Reading a nanobody's interface with TusA

The target is the sulfurtransferase TusA from Pseudomonadota: MNIDKELDARGLSCPLPILRTKKILSDMTSGQLLKVVATDSGAPKDMQAFANQTGHELVNHSEANGEYTFVFKKK

The starting binder is a 117-residue nanobody: EVQLVESGGGLVQPGRSLTLSCAASGSTSRILGDGWYRQAPGKQRELVAAIDDDYTFYADSVKGRFTISRDNAKNSIYLQMNSLRPEDTALYYCARWFDDPSGLPYWGQGTQVTVSS

Folding the sequences together gives this model.
Amino acid sequence: MNIDKELDARGLSCPLPILRTKKILSDMTSGQLLKVVATDSGAPKDMQAFANQTGHELVNHSEANGEYTFVFKKK
Amino acid sequence: EVQLVESGGGLVQPGRSLTLSCAASGSTSRILGDGWYRQAPGKQRELVAAIDDDYTFYADSVKGRFTISRDNAKNSIYLQMNSLRPEDTALYYCARWFDDPSGLPYWGQGTQVTVSS
């Protein structure tokens, strides 16, 4: 999996992980992949809702040791 | 200098509606998004709603009752509050985030909403 951009959103509370994810995706081209790492417990729900509202694809996400990792594909 | 001024608060009966307004001034360059927070006596400040161009967020406690909107031409942010309940009583703050490393928003002074029969 070739990641085009990364965002470290650890330590950020809602809504910042989403707002920064949106900002980075706005500068990307269709099909590119963005990896986001977050620690906010609401992030999995928020990121899924964000993908649903915007049309960007949440390719996968994982959780380990209090960290959530999301991979978005720019629509 | 960025300034945020809230208005529209007041005393209303349960079940009624209010519209809060936030007039922003100063630079509009690199705005990430805007939001509304509230703080009831003895409680921590909590996020109520947030908005940018493509995305809205609502706390579960207000989902379906409150609507955030933004008028970029007037540099204003709004919160339509319907079906108000006593637990919505709080000081409501407008917030604006910019694209900078701090992650800190600018805050207004707040407008009081009191829902009481």

Numbering runs sequentially along each chain, without an antibody scheme. Every structure and outcome here is a computed prediction, not a laboratory measurement.

TusA's mostly helical site has a nonpolar patch, including Cys14, Pro15, Ile18, Leu19 and Phe50, alongside charged Arg20, Lys22, Lys23, Lys45 and Asp46. The binder meets it chiefly through its CDR2 and CDR3 loops. Each mutant is made from, and compared with, the parent, meaning the best binder design so far.

Does a mutant with tyrosine in place of Leu32, threonine in place of Ala50 and tryptophan in place of Asp52 outperform the parent? No, it is predicted to underperform badly. In the parent, CDR1's Leu32 touches TusA's Leu19 and Lys23, while CDR2's Ala50 and Asp52 meet TusA's Pro15 and Leu19. Three larger side chains may crowd this patch, but the mutant cannot be placed reliably.

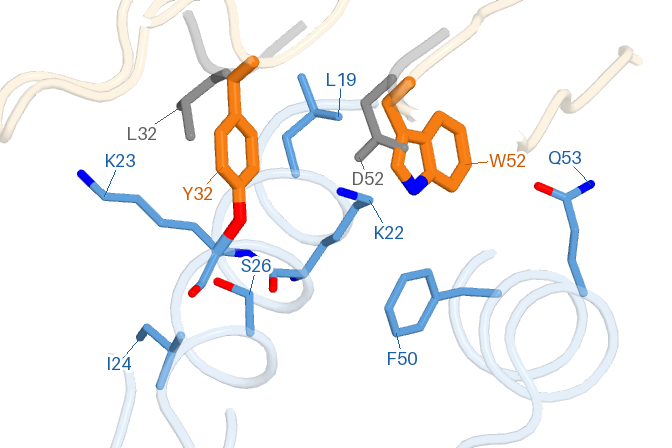
Tyrosine in place of Leu32 and tryptophan in place of Asp52 near TusA's Leu19 and Lys23, with old side chains gray, new ones orange and target residues blue. Each close-up shows one of several predicted models, with close polar atoms joined by dashes; the discussion ignores those that don't recur across predictions.

Do tyrosine in place of Asp99, glycine in place of Asp100 and glutamine in place of Ser102 make a stronger binder or a weaker one? A much weaker one is predicted, with no dependable binding position. The two CDR3 aspartates contact TusA's Lys23 and Arg20 in the parent, so losing negative charge beside these basic residues may hurt.

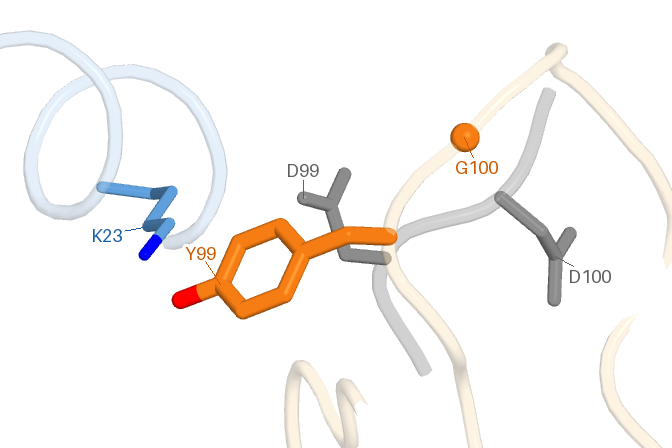
Tyrosine in place of Asp99 and glycine in place of Asp100, with TusA's Lys23.

Is a mutant with tyrosine in place of both Asp52 and Phe98 a better binder? Yes, it is predicted to be, and it becomes the parent. Tyr52 keeps the contact with TusA's Leu19 and adds Lys22 and Lys23, whose long hydrocarbon stems can support a ring. The binder's Tyr55 also reaches Lys22. Position 98 has no lasting contact before or after, which points to Tyr52 without isolating it.

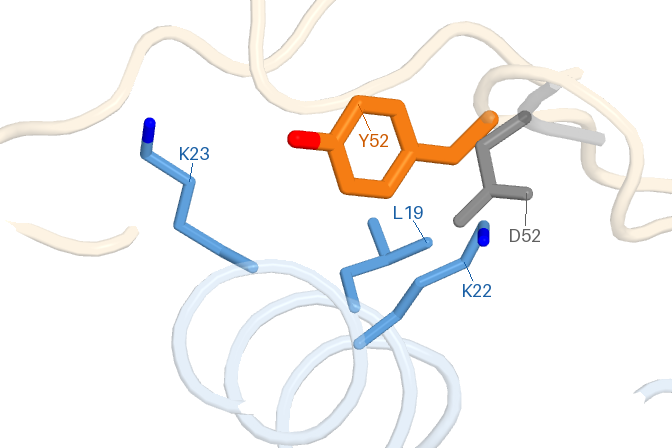
Tyrosine in place of Asp52, with TusA's Leu19, Lys22 and Lys23.

What are glutamine in place of Tyr55, leucine in place of Thr56 and leucine in place of Trp97 likely to do to binding? They are expected to diminish it greatly. The parent's Tyr55 lies against TusA's Ile18, Lys22, Phe50 and Gln53, Thr56 makes a backbone hydrogen bond to that glutamine, and CDR3's Trp97 covers TusA's Pro15, Leu16 and Leu19. No convincing complex emerges, perhaps because both broad aromatic surfaces are gone.

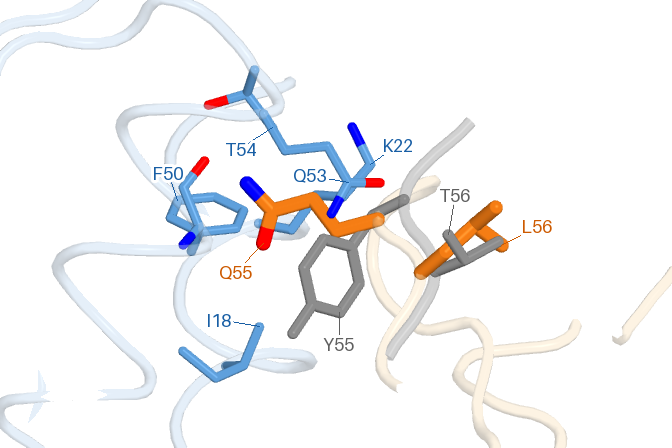
Glutamine in place of Tyr55 and leucine in place of Thr56, overlaid on the parent's pose near TusA's Phe50 and Gln53.

Is a mutant with leucine in place of both Tyr55 and Phe57, and serine in place of Thr56, worth pursuing? No, its predicted binding is far worse. Position 55 loses TusA's Ile18, position 57 shifts from TusA's Cys14 to Ile18, and Ser56 keeps the backbone bond. New polar contacts elsewhere apparently cannot make up for the missing rings.

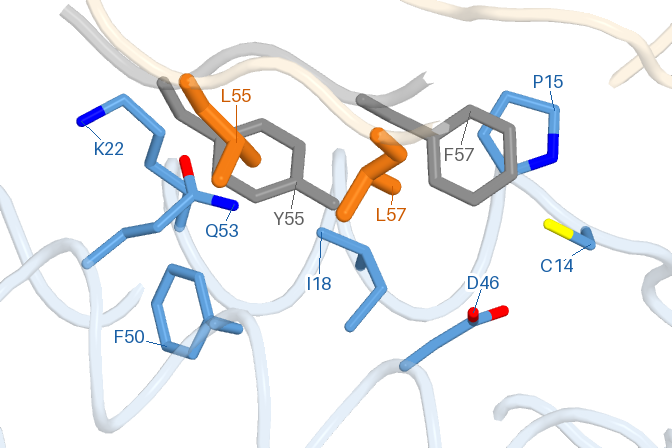
Leucine in place of Tyr55 and Phe57, with TusA's Cys14, Ile18 and Phe50.

With arginine in place of Leu32 and lysine in place of Gly103, does the binder outperform its parent? No, it is computed to fall far behind, and its placement is uncertain. The parent's Leu32 meets TusA's Leu19 and Lys23, while Gly103 grazes TusA's Leu16 and Arg20. Both edits add positive charge near positive charge, which suggests repulsion.

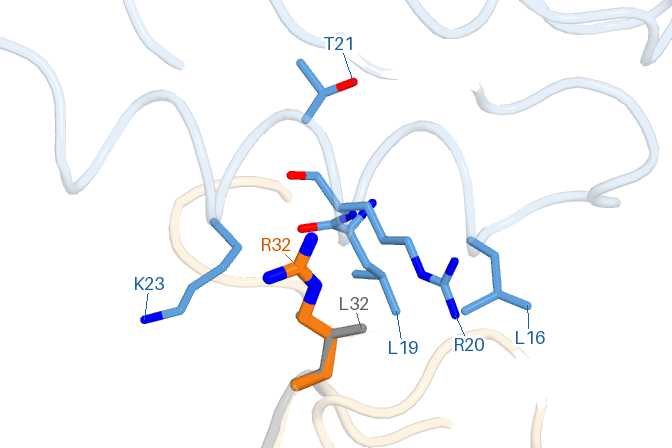
Arginine in place of Leu32, overlaid on the parent's pose near TusA's Leu19 and Lys23.

Is binding stronger or weaker with isoleucine in place of Tyr52, glycine in place of Asp53 and lysine in place of Phe57? Stronger, by prediction, and all three edits carry forward. Ile52 trades TusA's Lys23 for nonpolar Ile18, keeping Leu19 and Lys22. Lys57 retains TusA's Cys14 and adds a salt bridge to its Asp46, while position 53 still only brushes Lys22. Elsewhere, the binder's Asp99 gains a salt bridge to TusA's Lys23 and its Asp54 loses one to Lys22. Lysine plausibly suits position 57 by offering both a packing stem and a charged tip.

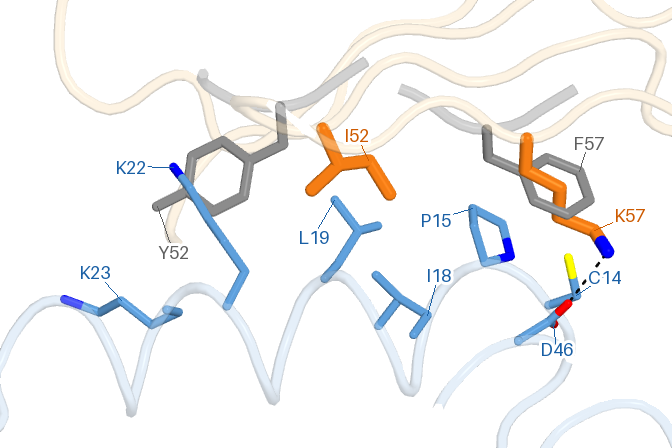
Isoleucine in place of Tyr52 and lysine in place of Phe57, with TusA's Ile18, Leu19 and Asp46.

Would you expect a better binder from phenylalanine in place of both Tyr55 and Lys57, with alanine in place of Thr56? The prediction is a far poorer one. Phe55 keeps the tyrosine's partners, but Ala56 loses the backbone bond to TusA's Gln53, and Phe57 touches TusA's Asp46 without pairing its charge. Packing alone seems insufficient here.

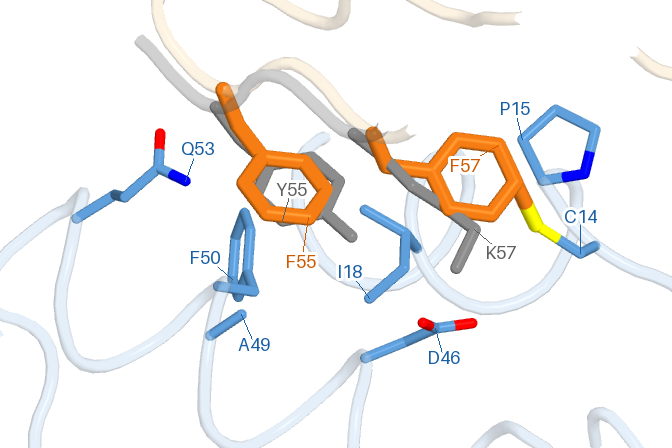
Phenylalanine in place of Tyr55 and Lys57, with TusA's Asp46, Phe50 and Gln53.

What might histidine in place of Leu32, arginine in place of Tyr55 and asparagine in place of Ser102 do to binding? They are predicted to diminish it sharply. The parent's Leu32 touches TusA's Lys23, and Ser102 skims TusA's Arg20. Tyr55 nestles among TusA's Ile18, Ala49, Phe50 and Gln53, a largely nonpolar setting that may resist arginine, although there is no trustworthy arrangement to inspect.

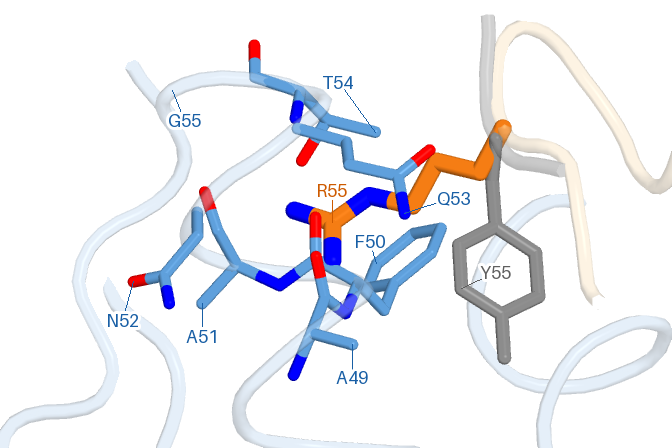
Arginine in place of Tyr55, overlaid on the parent's pose near TusA's Ala49, Phe50 and Gln53.

Are glycine in place of Arg30 and valine in place of both Ile31 and Ala50 worth pursuing? Yes, modelled binding is better, and this mutant becomes the parent. Ala50 has by now drifted off TusA's Pro15, and the larger valine restores that nonpolar contact. Positions 30 and 31 make no consistent contact, yet neighbouring Leu32 regains TusA's Leu19, so the CDR1 edits may help indirectly.

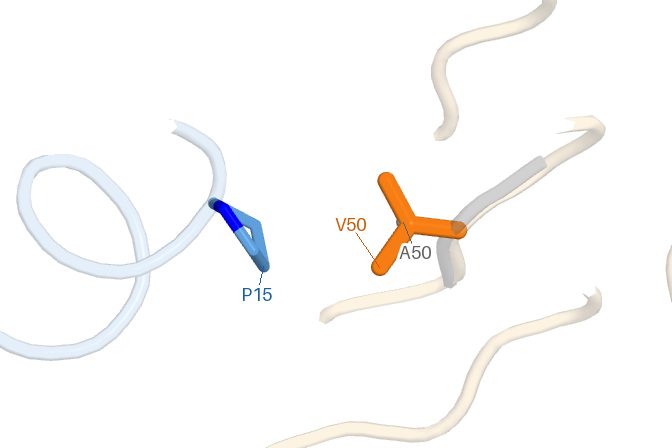
Valine in place of Ala50, with TusA's Pro15.

Does a mutant with glutamine in place of both Asp54 and Asp99, and valine in place of Trp97, outperform the parent? No, it is predicted to underperform by a wide margin. Trp97 covers TusA's Pro15 and Leu19, whereas valine scarcely reaches Leu19. Gln99 exchanges the salt bridge for hydrogen bonds to TusA's Lys23 and Ser26, and Gln54 settles against TusA's Thr54. These gains seem too small to repay the lost ring and charge.

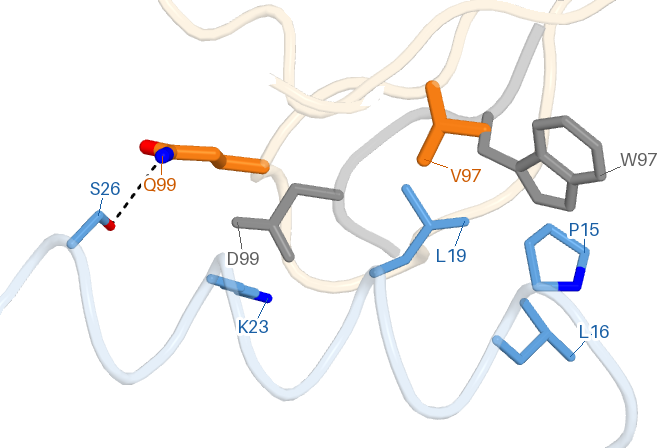
Glutamine in place of Asp99 and valine in place of Trp97, with TusA's Pro15, Leu19 and Lys23.

Do methionine in place of Ile52, asparagine in place of Tyr55 and phenylalanine in place of Gly103 strengthen binding or weaken it? They are computed to weaken it greatly, leaving the binding position unresolved. The parent's Ile52 and Tyr55 both contact TusA's Ile18, which a flexible chain and a short amide may cover poorly. Phenylalanine also adds bulk where glycine hardly meets the target.

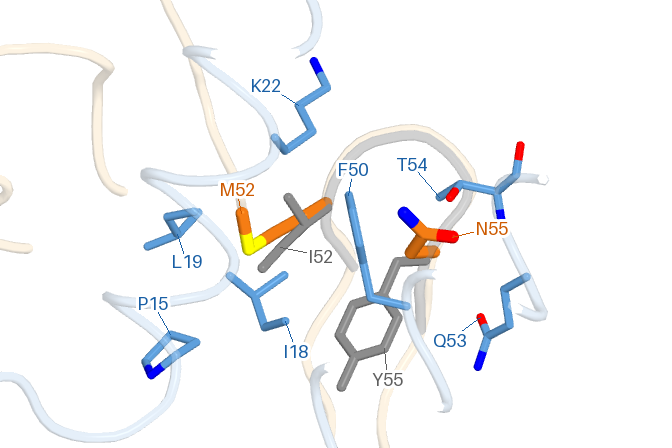
Methionine in place of Ile52 and asparagine in place of Tyr55, overlaid on the parent's pose near TusA's Ile18 and Phe50.

Is the binder better with arginine in place of Ile52 and leucine in place of Trp97? No, it is predicted to be much poorer. Arg52 loses TusA's Ile18 and lies against its Lys22 and Lys23, while Leu97 exchanges TusA's Pro15 for Leu16. Like charges and a smaller nonpolar surface could both contribute.

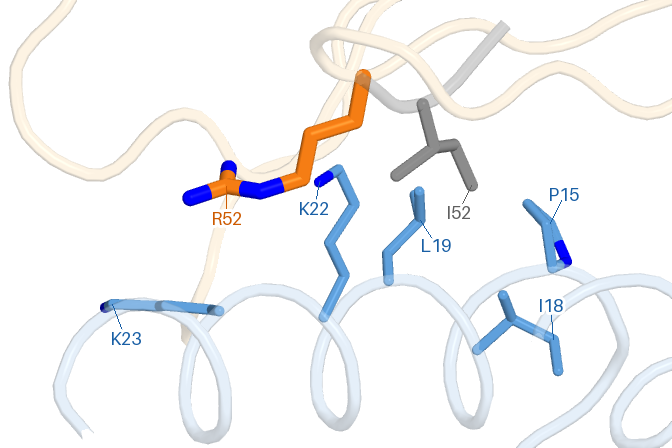
Arginine in place of Ile52, with TusA's Ile18, Lys22 and Lys23.

What is glutamine in place of both Ile52 and Gly103 likely to do? It is expected to diminish binding. Gln52 hydrogen-bonds to the backbone of TusA's Leu19 but releases Ile18, and Gln103 reaches TusA's Leu12. CDR3 also loses its salt bridge to TusA's Lys23 and its backbone bond to Arg20, so the cost may be spread across both loops.

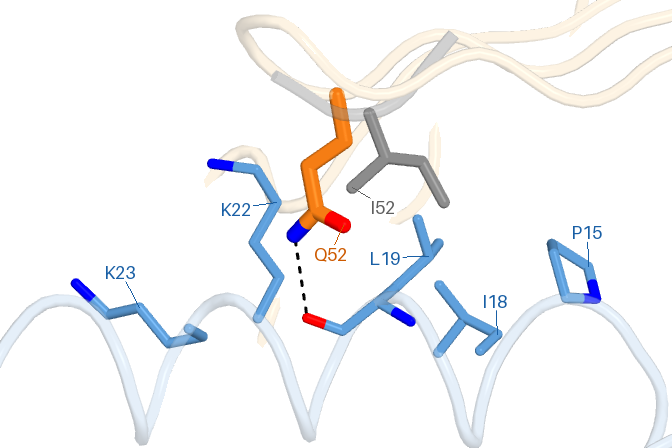
Glutamine in place of Ile52, with TusA's Ile18, Leu19 and Lys22.

Should we pursue asparagine in place of Thr56, lysine in place of Ser102 and valine in place of Gly103? No, predicted binding is worse. Asn56 keeps the backbone bond and Val103 gains firmer contact with TusA's Leu16, so the contacts do not explain the decline. Lys102's charge near TusA's Arg20 is one possibility.

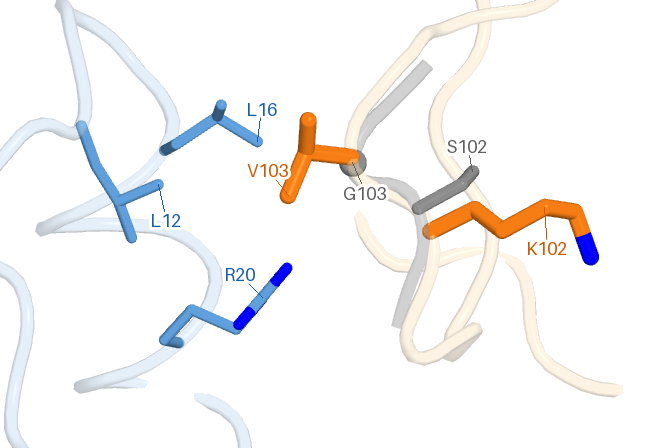
Valine in place of Gly103 and lysine in place of Ser102, with TusA's Leu16 and Arg20.

Does a mutant with tyrosine in place of Val50 and leucine in place of Thr56 outperform the parent? No, it is modelled as binding far worse. Tyr50 touches TusA's Cys14 as well as Pro15, the binder's Lys57 loses Cys14, and Leu56 keeps the backbone bond. Crowding is possible, but these changes hardly explain so large a drop.

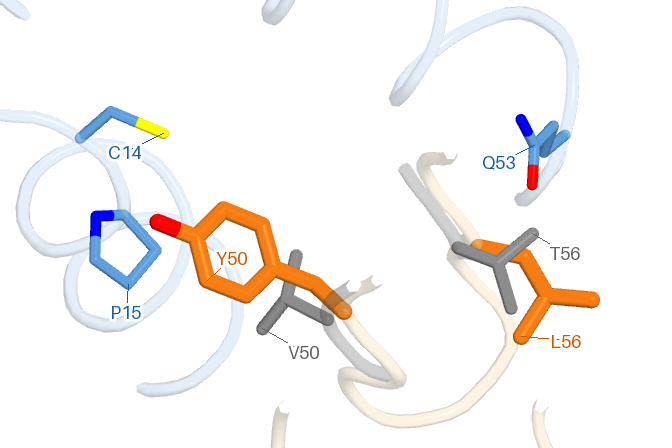
Tyrosine in place of Val50 and leucine in place of Thr56, with TusA's Cys14, Pro15 and Gln53.

The best design overall carries Gly30, Val31, Val50, Ile52, Gly53, Lys57 and Tyr98. It has a confidently modelled interface and is predicted to bind far better than the start.

Its sequence is: EVQLVESGGGLVQPGRSLTLSCAASGSTSGVLGDGWYRQAPGKQRELVAVIIGDYTKYADSVKGRFTISRDNAKNSIYLQMNSLRPEDTALYYCARWYDDPSGLPYWGQGTQVTVSS

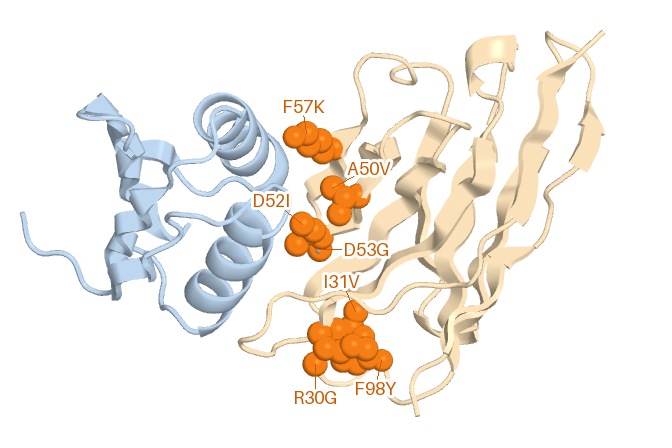
The final complex, with TusA pale blue, the binder pale orange and side chains that differ from the start as orange spheres.

What, then, does TusA want from a binder? The predictions favor compact nonpolar side chains at binder positions 50 and 52, over the target's Pro15, Ile18 and Leu19. Around them, they favor keeping Leu32 and the aromatic Tyr55 and Trp97. They also favor matched charges, with the binder's Lys57, Asp60 and Asp99 facing TusA's Asp46, Lys45 and Lys23, and backbone bonds from the binder's Thr56 and Pro101 to TusA's Gln53 and Arg20.

Because the edits come in groups, each preference is an inference. With that caution, the predictions argue against shrinking the rings at 55 and 97, replacing Thr56, stripping CDR3 of its acids, or adding positive charge near TusA's Arg20, Lys22 and Lys23.